User: One valine on this target meets its binder through both side chain and backbone. The target is a nucleotidyltransferase domain-containing protein from the DPANN group, and its partner is a 63-residue minibinder.

Target: MDNKYKIINYLGKHPDNVYTMHELSKILNIPYASFYRTIESMKDLLNIIKIGKSKVIKLNGKNSIVKTHLILSSDEERKDYLKKQPIINKIYQELNTKDVVVLFGSYAKKNQTEKSDIDLIIINKEGNKSISFSKYEVLFKIKINPIFITKGEFKLMIKDSEENVGKQALYNNIILNNPEKFWGLVFNGV

Starting binder: MSVQELVFAAARRLRRRGRPSFVYLYGRRSDRIVFKASDGRRAEFHASDPIDEVLRRLAEFER

Structure prediction before any mutation:
Amino acid sequence: MDNKYKIINYLGKHPDNVYTMHELSKILNIPYASFYRTIESMKDLLNIIKIGKSKVIKLNGKNSIVKTHLILSSDEERKDYLKKQPIINKIYQELNTKDVVVLFGSYAKKNQTEKSDIDLIIINKEGNKSISFSKYEVLFKIKINPIFITKGEFKLMIKDSEENVGKQALYNNIILNNPEKFWGLVFNGV
Amino acid sequence: MSVQELVFAAARRLRRRGRPSFVYLYGRRSDRIVFKASDGRRAEFHASDPIDEVLRRLAEFER
Repeated sequence: MDNKYKIINYLGKHPDNVYTMHELSKILNIPYASFYRTIESMKDLLNIIKIGKSKVIKLNGKNSIVKTHLILSSDEERKDYLKKQPIINKIYQELNTKDVVVLFGSYAKKNQTEKSDIDLIIINKEGNKSISFSKYEVLFKIKINPIFITKGEFKLMIKDSEENVGKQALYNNIILNNPEKFWGLVFNGV
Repeated sequence: MSVQELVFAAARRLRRRGRPSFVYLYGRRSDRIVFKASDGRRAEFHASDPIDEVLRRLAEFER
């Protein structure tokens, strides 16, 4: 994933956080010279504000093209992730739904063990159990924990001040289906 | 069936009856389950609550 996508994807997953340029460069493991050039090339997507001796960065939520870049960054992240995750790739390739499907938890953080469950959030209008994952549990001898929530539940959870499953899914995720709707919920709910 | 699953099932039943409701999962392990009805009623459950007690409380809430 290129540096522009790394930056915008990370900022989208942390919409309430404020980062200095140096902090963000370190978090993303991008050498500062390259980081600085990338920031200069994407200024229209950002609000850069001087606070004391530091410059802080956040997404320009008023710029409608930001959501398009978030969608593209999620597609690139998924492609890179799935190269190393055959079980998740099998699930991805067989998805046939309009629902938002989000991998989160230890698998998305890349710190899973052999005993780890696969954590999924599925977002649809009524929170219906629209997808069964039981065949993958049998086939791969793993546990899958799908959580089916409404769009309203997700939007309210990501705004909530308290730690919750919606925020967990926002902060560390691989979007397996419908990133356009996902980022629409995050942006319109932020 | 887990406490979480029972609470979401109750929420789905109320929504099908035209009574909007929301379920929030709080905590790092999603151990605290908050059920809110559109009429302002609220119930809180823990993942370790006895299943029989959860079912009784949900039945009262759904009336």

What surrounds that valine?

Reply: The target's V165 belongs to a nonpolar surface with I147, I149, L156 and M157, alongside E153 and an acidic loop carrying D160, E162 and E163. Here, every residue numbered above 100 is the target's, and the rest are the binder's. All the structures and binding effects we discuss are computed, not measured.

User: The first mutant combines Y24F and F35I. In the binder's first strand, Y24 rests against L156 and M157; F35, in the second, has no lasting target contact. Does predicted affinity rise or fall?

Reply: Predicted affinity rises greatly, and both changes carry forward. F24 keeps the same partners, while I35 also lacks a lasting contact. Dropping the hydroxyl may suit those nonpolar partners, but neither change is tested alone.

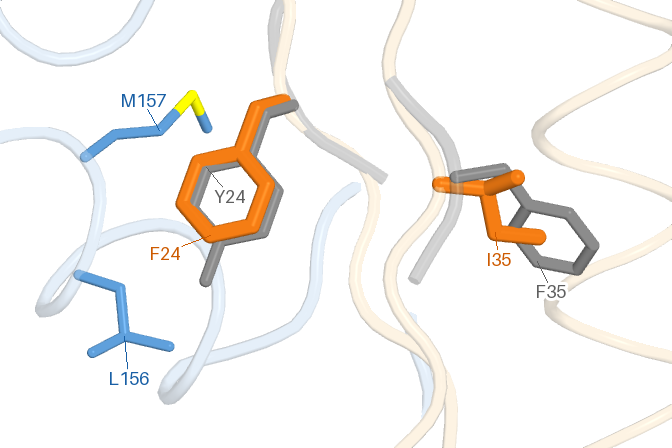
Y24F and F35I with target L156 and M157, showing old side chains in gray, new ones in orange and target residues in blue. Dashes in these pictures mark polar contacts in a single prediction; a bond that most other predictions lack is treated as absent in the text.

User: L25, in the first strand, touches I147 and V165 and shares a backbone hydrogen bond with V165. Does L25G improve modelled recognition?

Reply: No, modelled recognition is far worse than for the best design so far, and no reliable pose emerges. Glycine probably leaves a hydrophobic gap and loosens the strand.

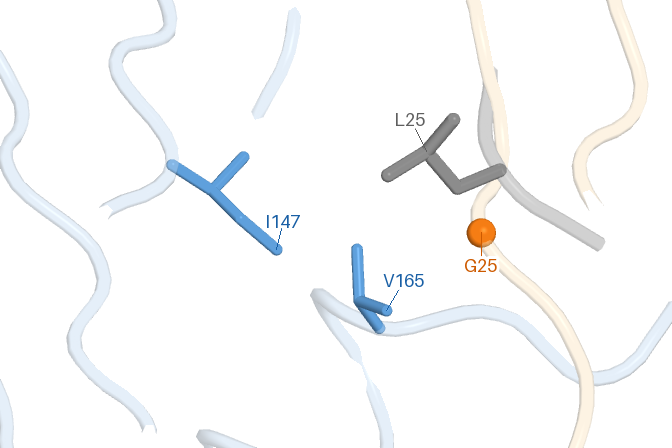
L25G with target I147 and V165.

User: F8, in the first helix, covers I147 and I149; F22, in the first strand, covers G152, E153 and L156. Does F8M with F22N leave predicted binding unchanged?

Reply: No, predicted binding drops sharply, and the binder cannot be placed with confidence. Losing both rings likely removes much nonpolar packing, though their shares are unknown.

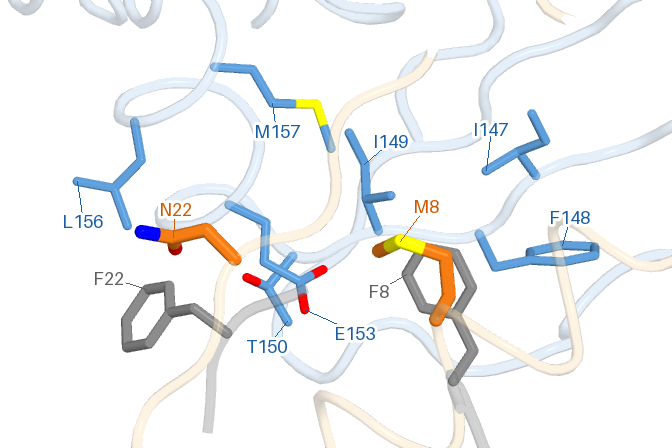
F8M and F22N with target I147, I149, E153 and L156.

User: R12, in the first helix, hydrogen-bonds to the G127 backbone and lies against the similarly charged K129. Is R12K expected to engage the target more strongly?

Reply: No, it is expected to engage about as strongly, so R12 stays. K12 hydrogen-bonds to N128, and binder E5 gains a salt bridge with K129, while R15 leaves T150. These gains and losses may cancel.

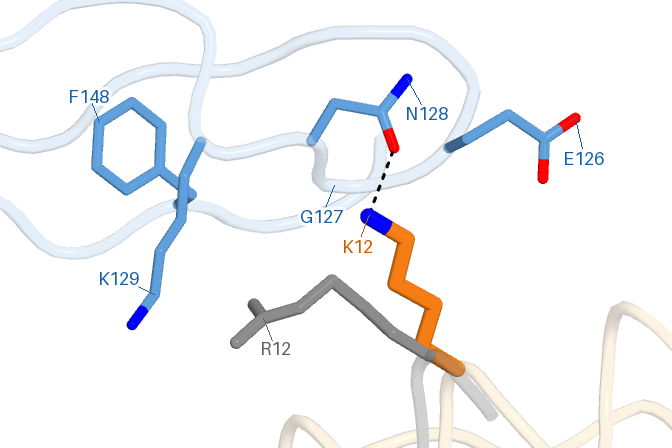
R12K with target G127, N128 and K129.

User: Y26, in the first strand, lies against D160, E162 and N164. Can Y26G with R12S, replacing the arginine beside G127 and K129, be regarded as beneficial?

Reply: No, the pair is predicted to be highly detrimental, with no dependable pose. Removing the ring from the acidic loop is a plausible cause, but shortening R12 could contribute.

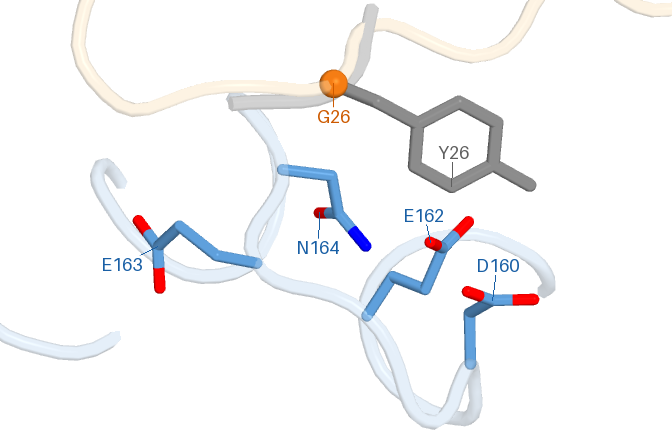
Y26G, overlaid on the earlier design's pose, with target D160, E162, E163 and N164.

User: The backbone of strand residue V23 hydrogen-bonds to E153, and that of loop residue G27 to E163 and Q168. After V23K and G27K, is modelled binding more or less avid?

Reply: Far less avid, the predictions suggest, and the binder's placement is uncertain. Although lysines might complement this acidic surface, their bulk may obstruct the backbone's close approach.

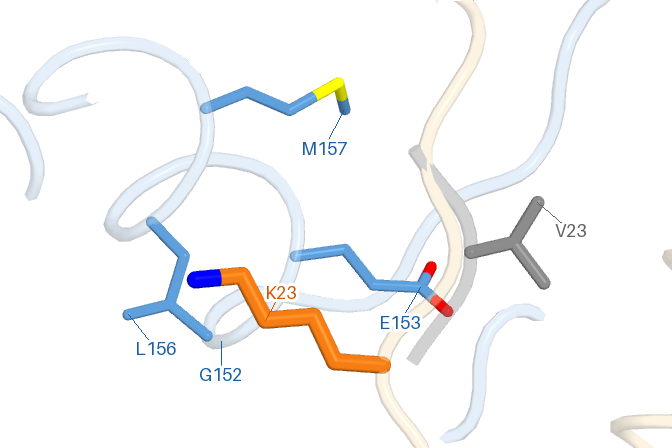
V23K, overlaid on the earlier design's pose, with target G152, E153, L156 and M157.

User: V23H with L25I alters the valine bonded to E153 and the leucine against I147 and V165. Does this mutant gain or lose predicted affinity?

Reply: It loses a great deal of predicted affinity. The binder shifts, putting H23 against L156 and I25 against D160, E162 and N164. Either histidine's bulk or isoleucine's different branching could spoil the original fit.

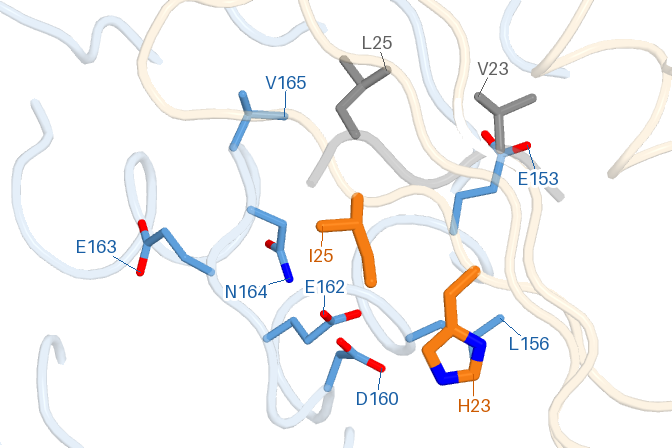
V23H and L25I with target E153, L156, D160, E162, N164 and V165.

User: F22 covers G152, E153 and L156, and Y26 lines the acidic loop. Does F22N with Y26K confer better computed recognition?

Reply: No, computed recognition worsens greatly. The binder sits differently, with N22 grazing the acidic loop and K26 finding no steady partner. A complementary charge apparently cannot make up for losing both rings.

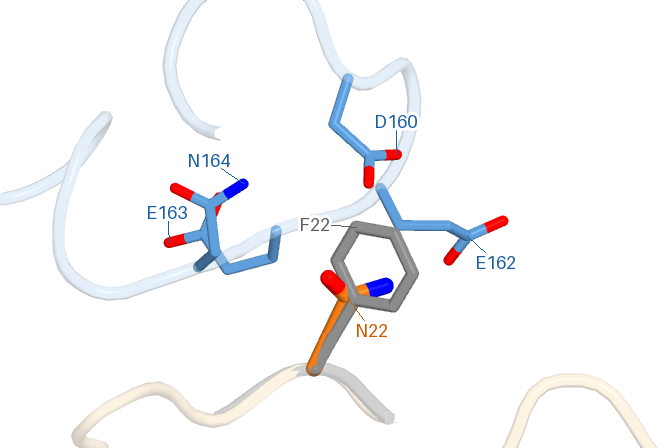
F22N, with the earlier binder overlaid on the mutant's pose, beside target D160, E162, E163 and N164.

User: Does G27R alone, where the binder's backbone bonds to E163 and Q168, leave predicted binding unchanged?

Reply: No, predicted binding falls steeply, and no trustworthy pose remains. This loop probably needs glycine's small size or its unusual backbone angles.

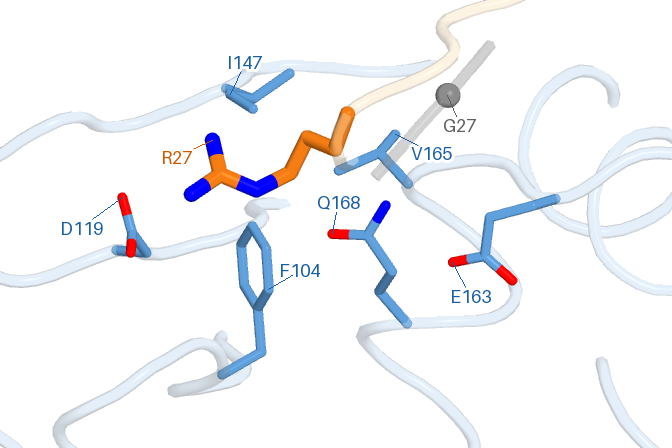
G27R, overlaid on the earlier design's pose, with target F104, D119, I147, E163, V165 and Q168.

User: V23 contacts E153 through its backbone. Will V23A let the binder engage more strongly in the predictions?

Reply: No, it is predicted to engage much less strongly. A23 has no steady target contact, and F8 trades I147 for E153. Valine favors strands, so its side chain may hold the backbone in position.

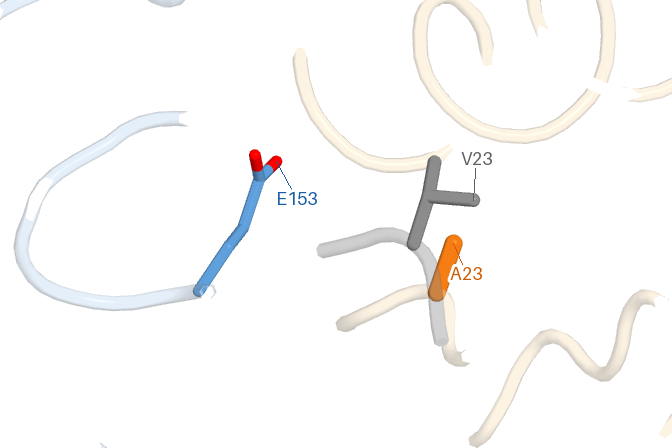
V23A with target E153.

User: Can L25Y, enlarging the residue against I147 and V165, be considered beneficial?

Reply: No, it is computed to be very detrimental. In a shifted pose, Y25 hydrogen-bonds to D160 and touches E162 and N164, while G27 loses its bonds to E163 and Q168. With glycine also faring poorly, this spot seems to favor leucine's size and shape.

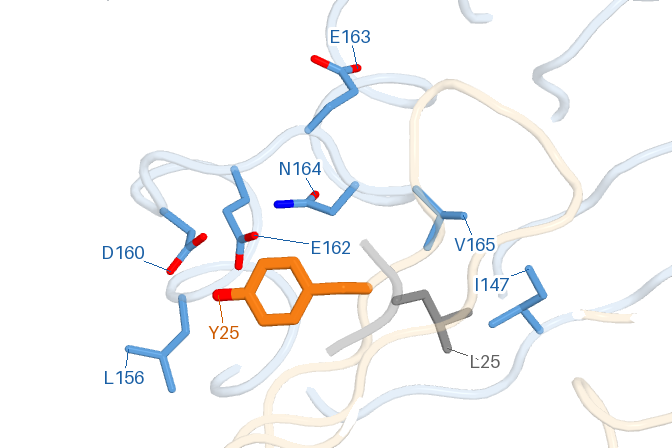
L25Y with target I147, D160, E162, N164 and V165.

User: S21, in the first strand, only brushes E153, and loop residue S30 skims V165 and Q168. After S21Y and S30L, is predicted binding more or less avid?

Reply: More avid, according to the predictions, making this the best design so far. Y21 still only brushes E153, whereas L30 settles against N164, V165 and Q168. That added packing is a plausible reason, although the two changes are not separated.

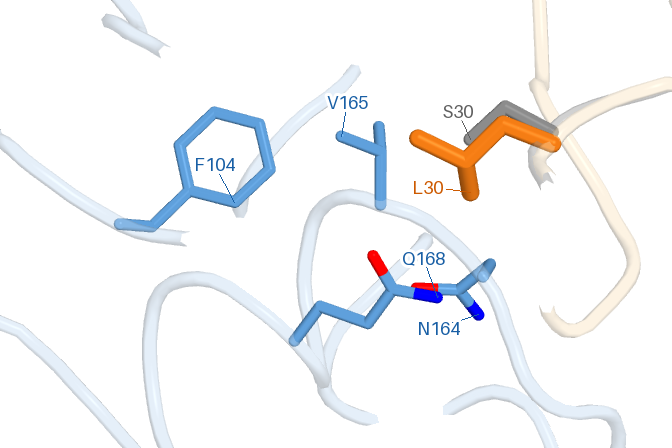
S30L with target F104, N164, V165 and Q168.

User: Here Y26 lines the acidic loop and hydrogen-bonds to D160, while L30 covers N164, V165 and Q168. Does Y26R with L30G gain or lose modelled affinity?

Reply: It loses modelled affinity heavily. The pose shifts, R26 forms salt bridges with D160 and E162, and G30 scarcely reaches V165. Exposed charge pairs compete with water and may not repay the lost packing.

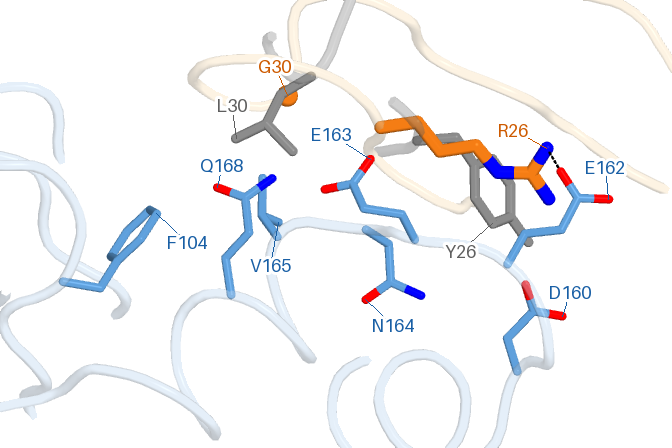
Y26R and L30G with target D160, E162, N164, V165 and Q168.

User: Does F22S with Y26H, replacing the rings against L156 and the acidic loop respectively, improve predicted recognition?

Reply: No, predicted recognition is much worse. S22 hardly meets E153 and L156. H26 touches E162 and hydrogen-bonds to the E163 backbone, while G27 loses its bond to Q168. The smaller side chains probably cover too little surface, though neither can be blamed alone.

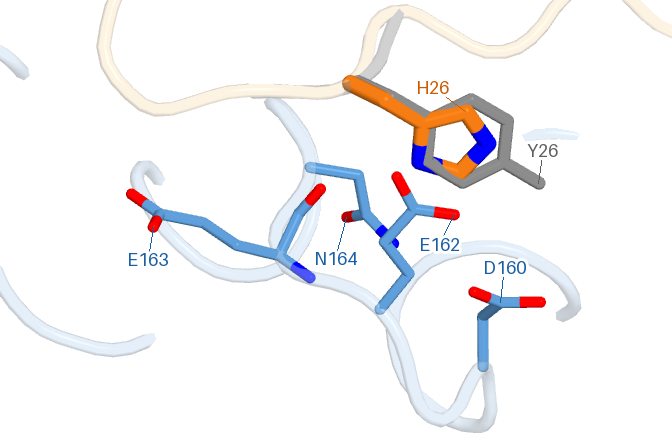
Y26H with target D160, E162, E163 and N164.

User: Y21 makes only glancing contact with E153. Does Y21A leave computed binding unchanged?

Reply: No, computed binding goes up, and A21 carries forward. It too only grazes E153, and R12 loses its hydrogen bond to G127, so the contacts do not explain the gain.

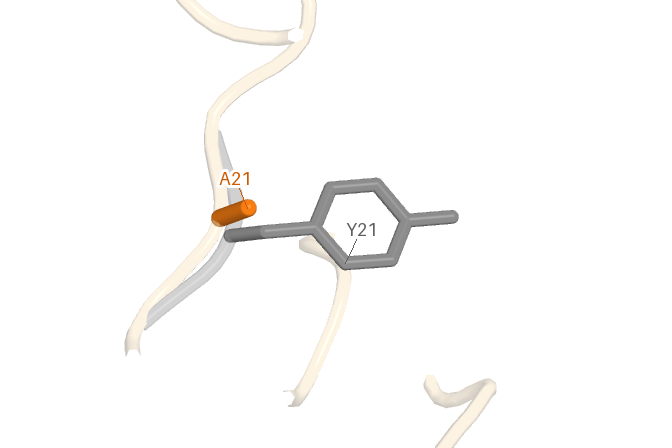
Y21A, with no target residue near enough to be drawn.

User: R32, in the second strand, forms a salt bridge with E162. Is R32M expected to make the binder engage more strongly?

Reply: No, it is expected to engage less strongly. M32 has no lasting target contact, which suggests that the positive charge is useful beside the acidic loop.

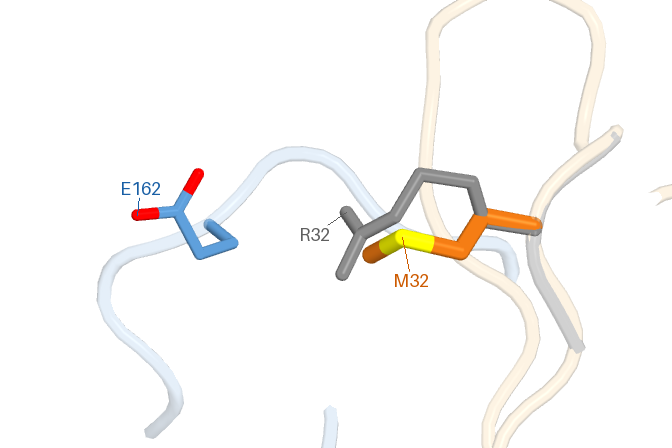
R32M with target E162.

User: V23 bonds through its backbone to E153, as loop residue R28 does to Q168. Can V23H with R28T be regarded as beneficial?

Reply: No, it is predicted to be severely detrimental. The binder shifts, leaving H23 just brushing L156, while T28 keeps the Q168 bond and touches E163. Both mutants containing V23H shift, which casts suspicion on histidine without isolating it.

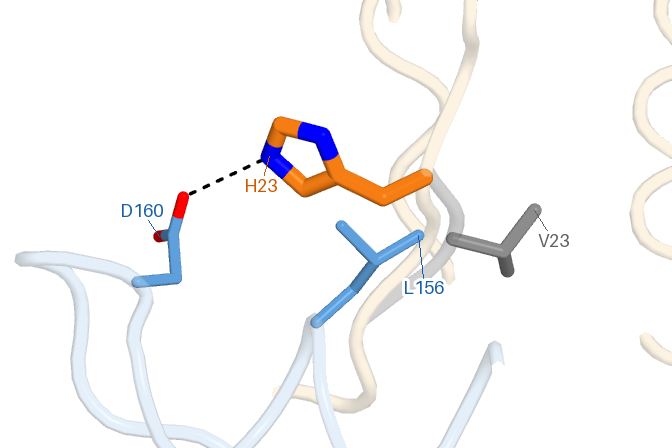
V23H, with the earlier binder overlaid on the mutant's pose, beside target L156 and D160.

User: Which design ranks highest overall?

Reply: The one carrying S21A, Y24F, S30L and F35I relative to the start. It is predicted to bind far better than the starting binder, with a confidently modelled interface.

Its sequence: MSVQELVFAAARRLRRRGRPAFVFLYGRRLDRIVIKASDGRRAEFHASDPIDEVLRRLAEFER

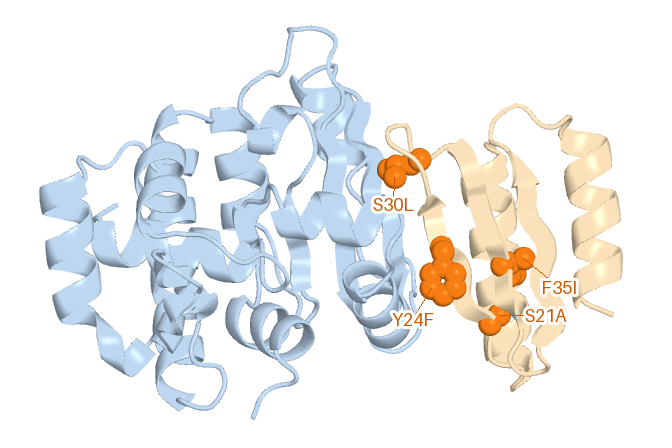
The whole final complex, with the target pale blue, the binder pale orange and side chains that differ from the start as orange spheres.

User: What does this target want from a binder?

Reply: The predictions favor a closely fitted, largely nonpolar strand: F22 against E153 and L156, F24 against L156 and M157, L25 against I147 and V165, and Y26 along the acidic loop. F8 extends the packing over I147 and I149, and L30 over N164, V165 and Q168. Support for these rings and L30 comes only from paired changes.

Single changes support valine at 23, leucine at 25, glycine at 27 and a positive side chain at 32 facing E162. Position 12 accepts arginine or lysine, and alanine outranks tyrosine at 21. R15 pairs with E153 but is never varied.

The predictions argue against shrinking V23, removing or enlarging the L25 side chain, crowding G27 or neutralizing R32. They also disfavor trading packing for positive charge merely because the target's surface is acidic.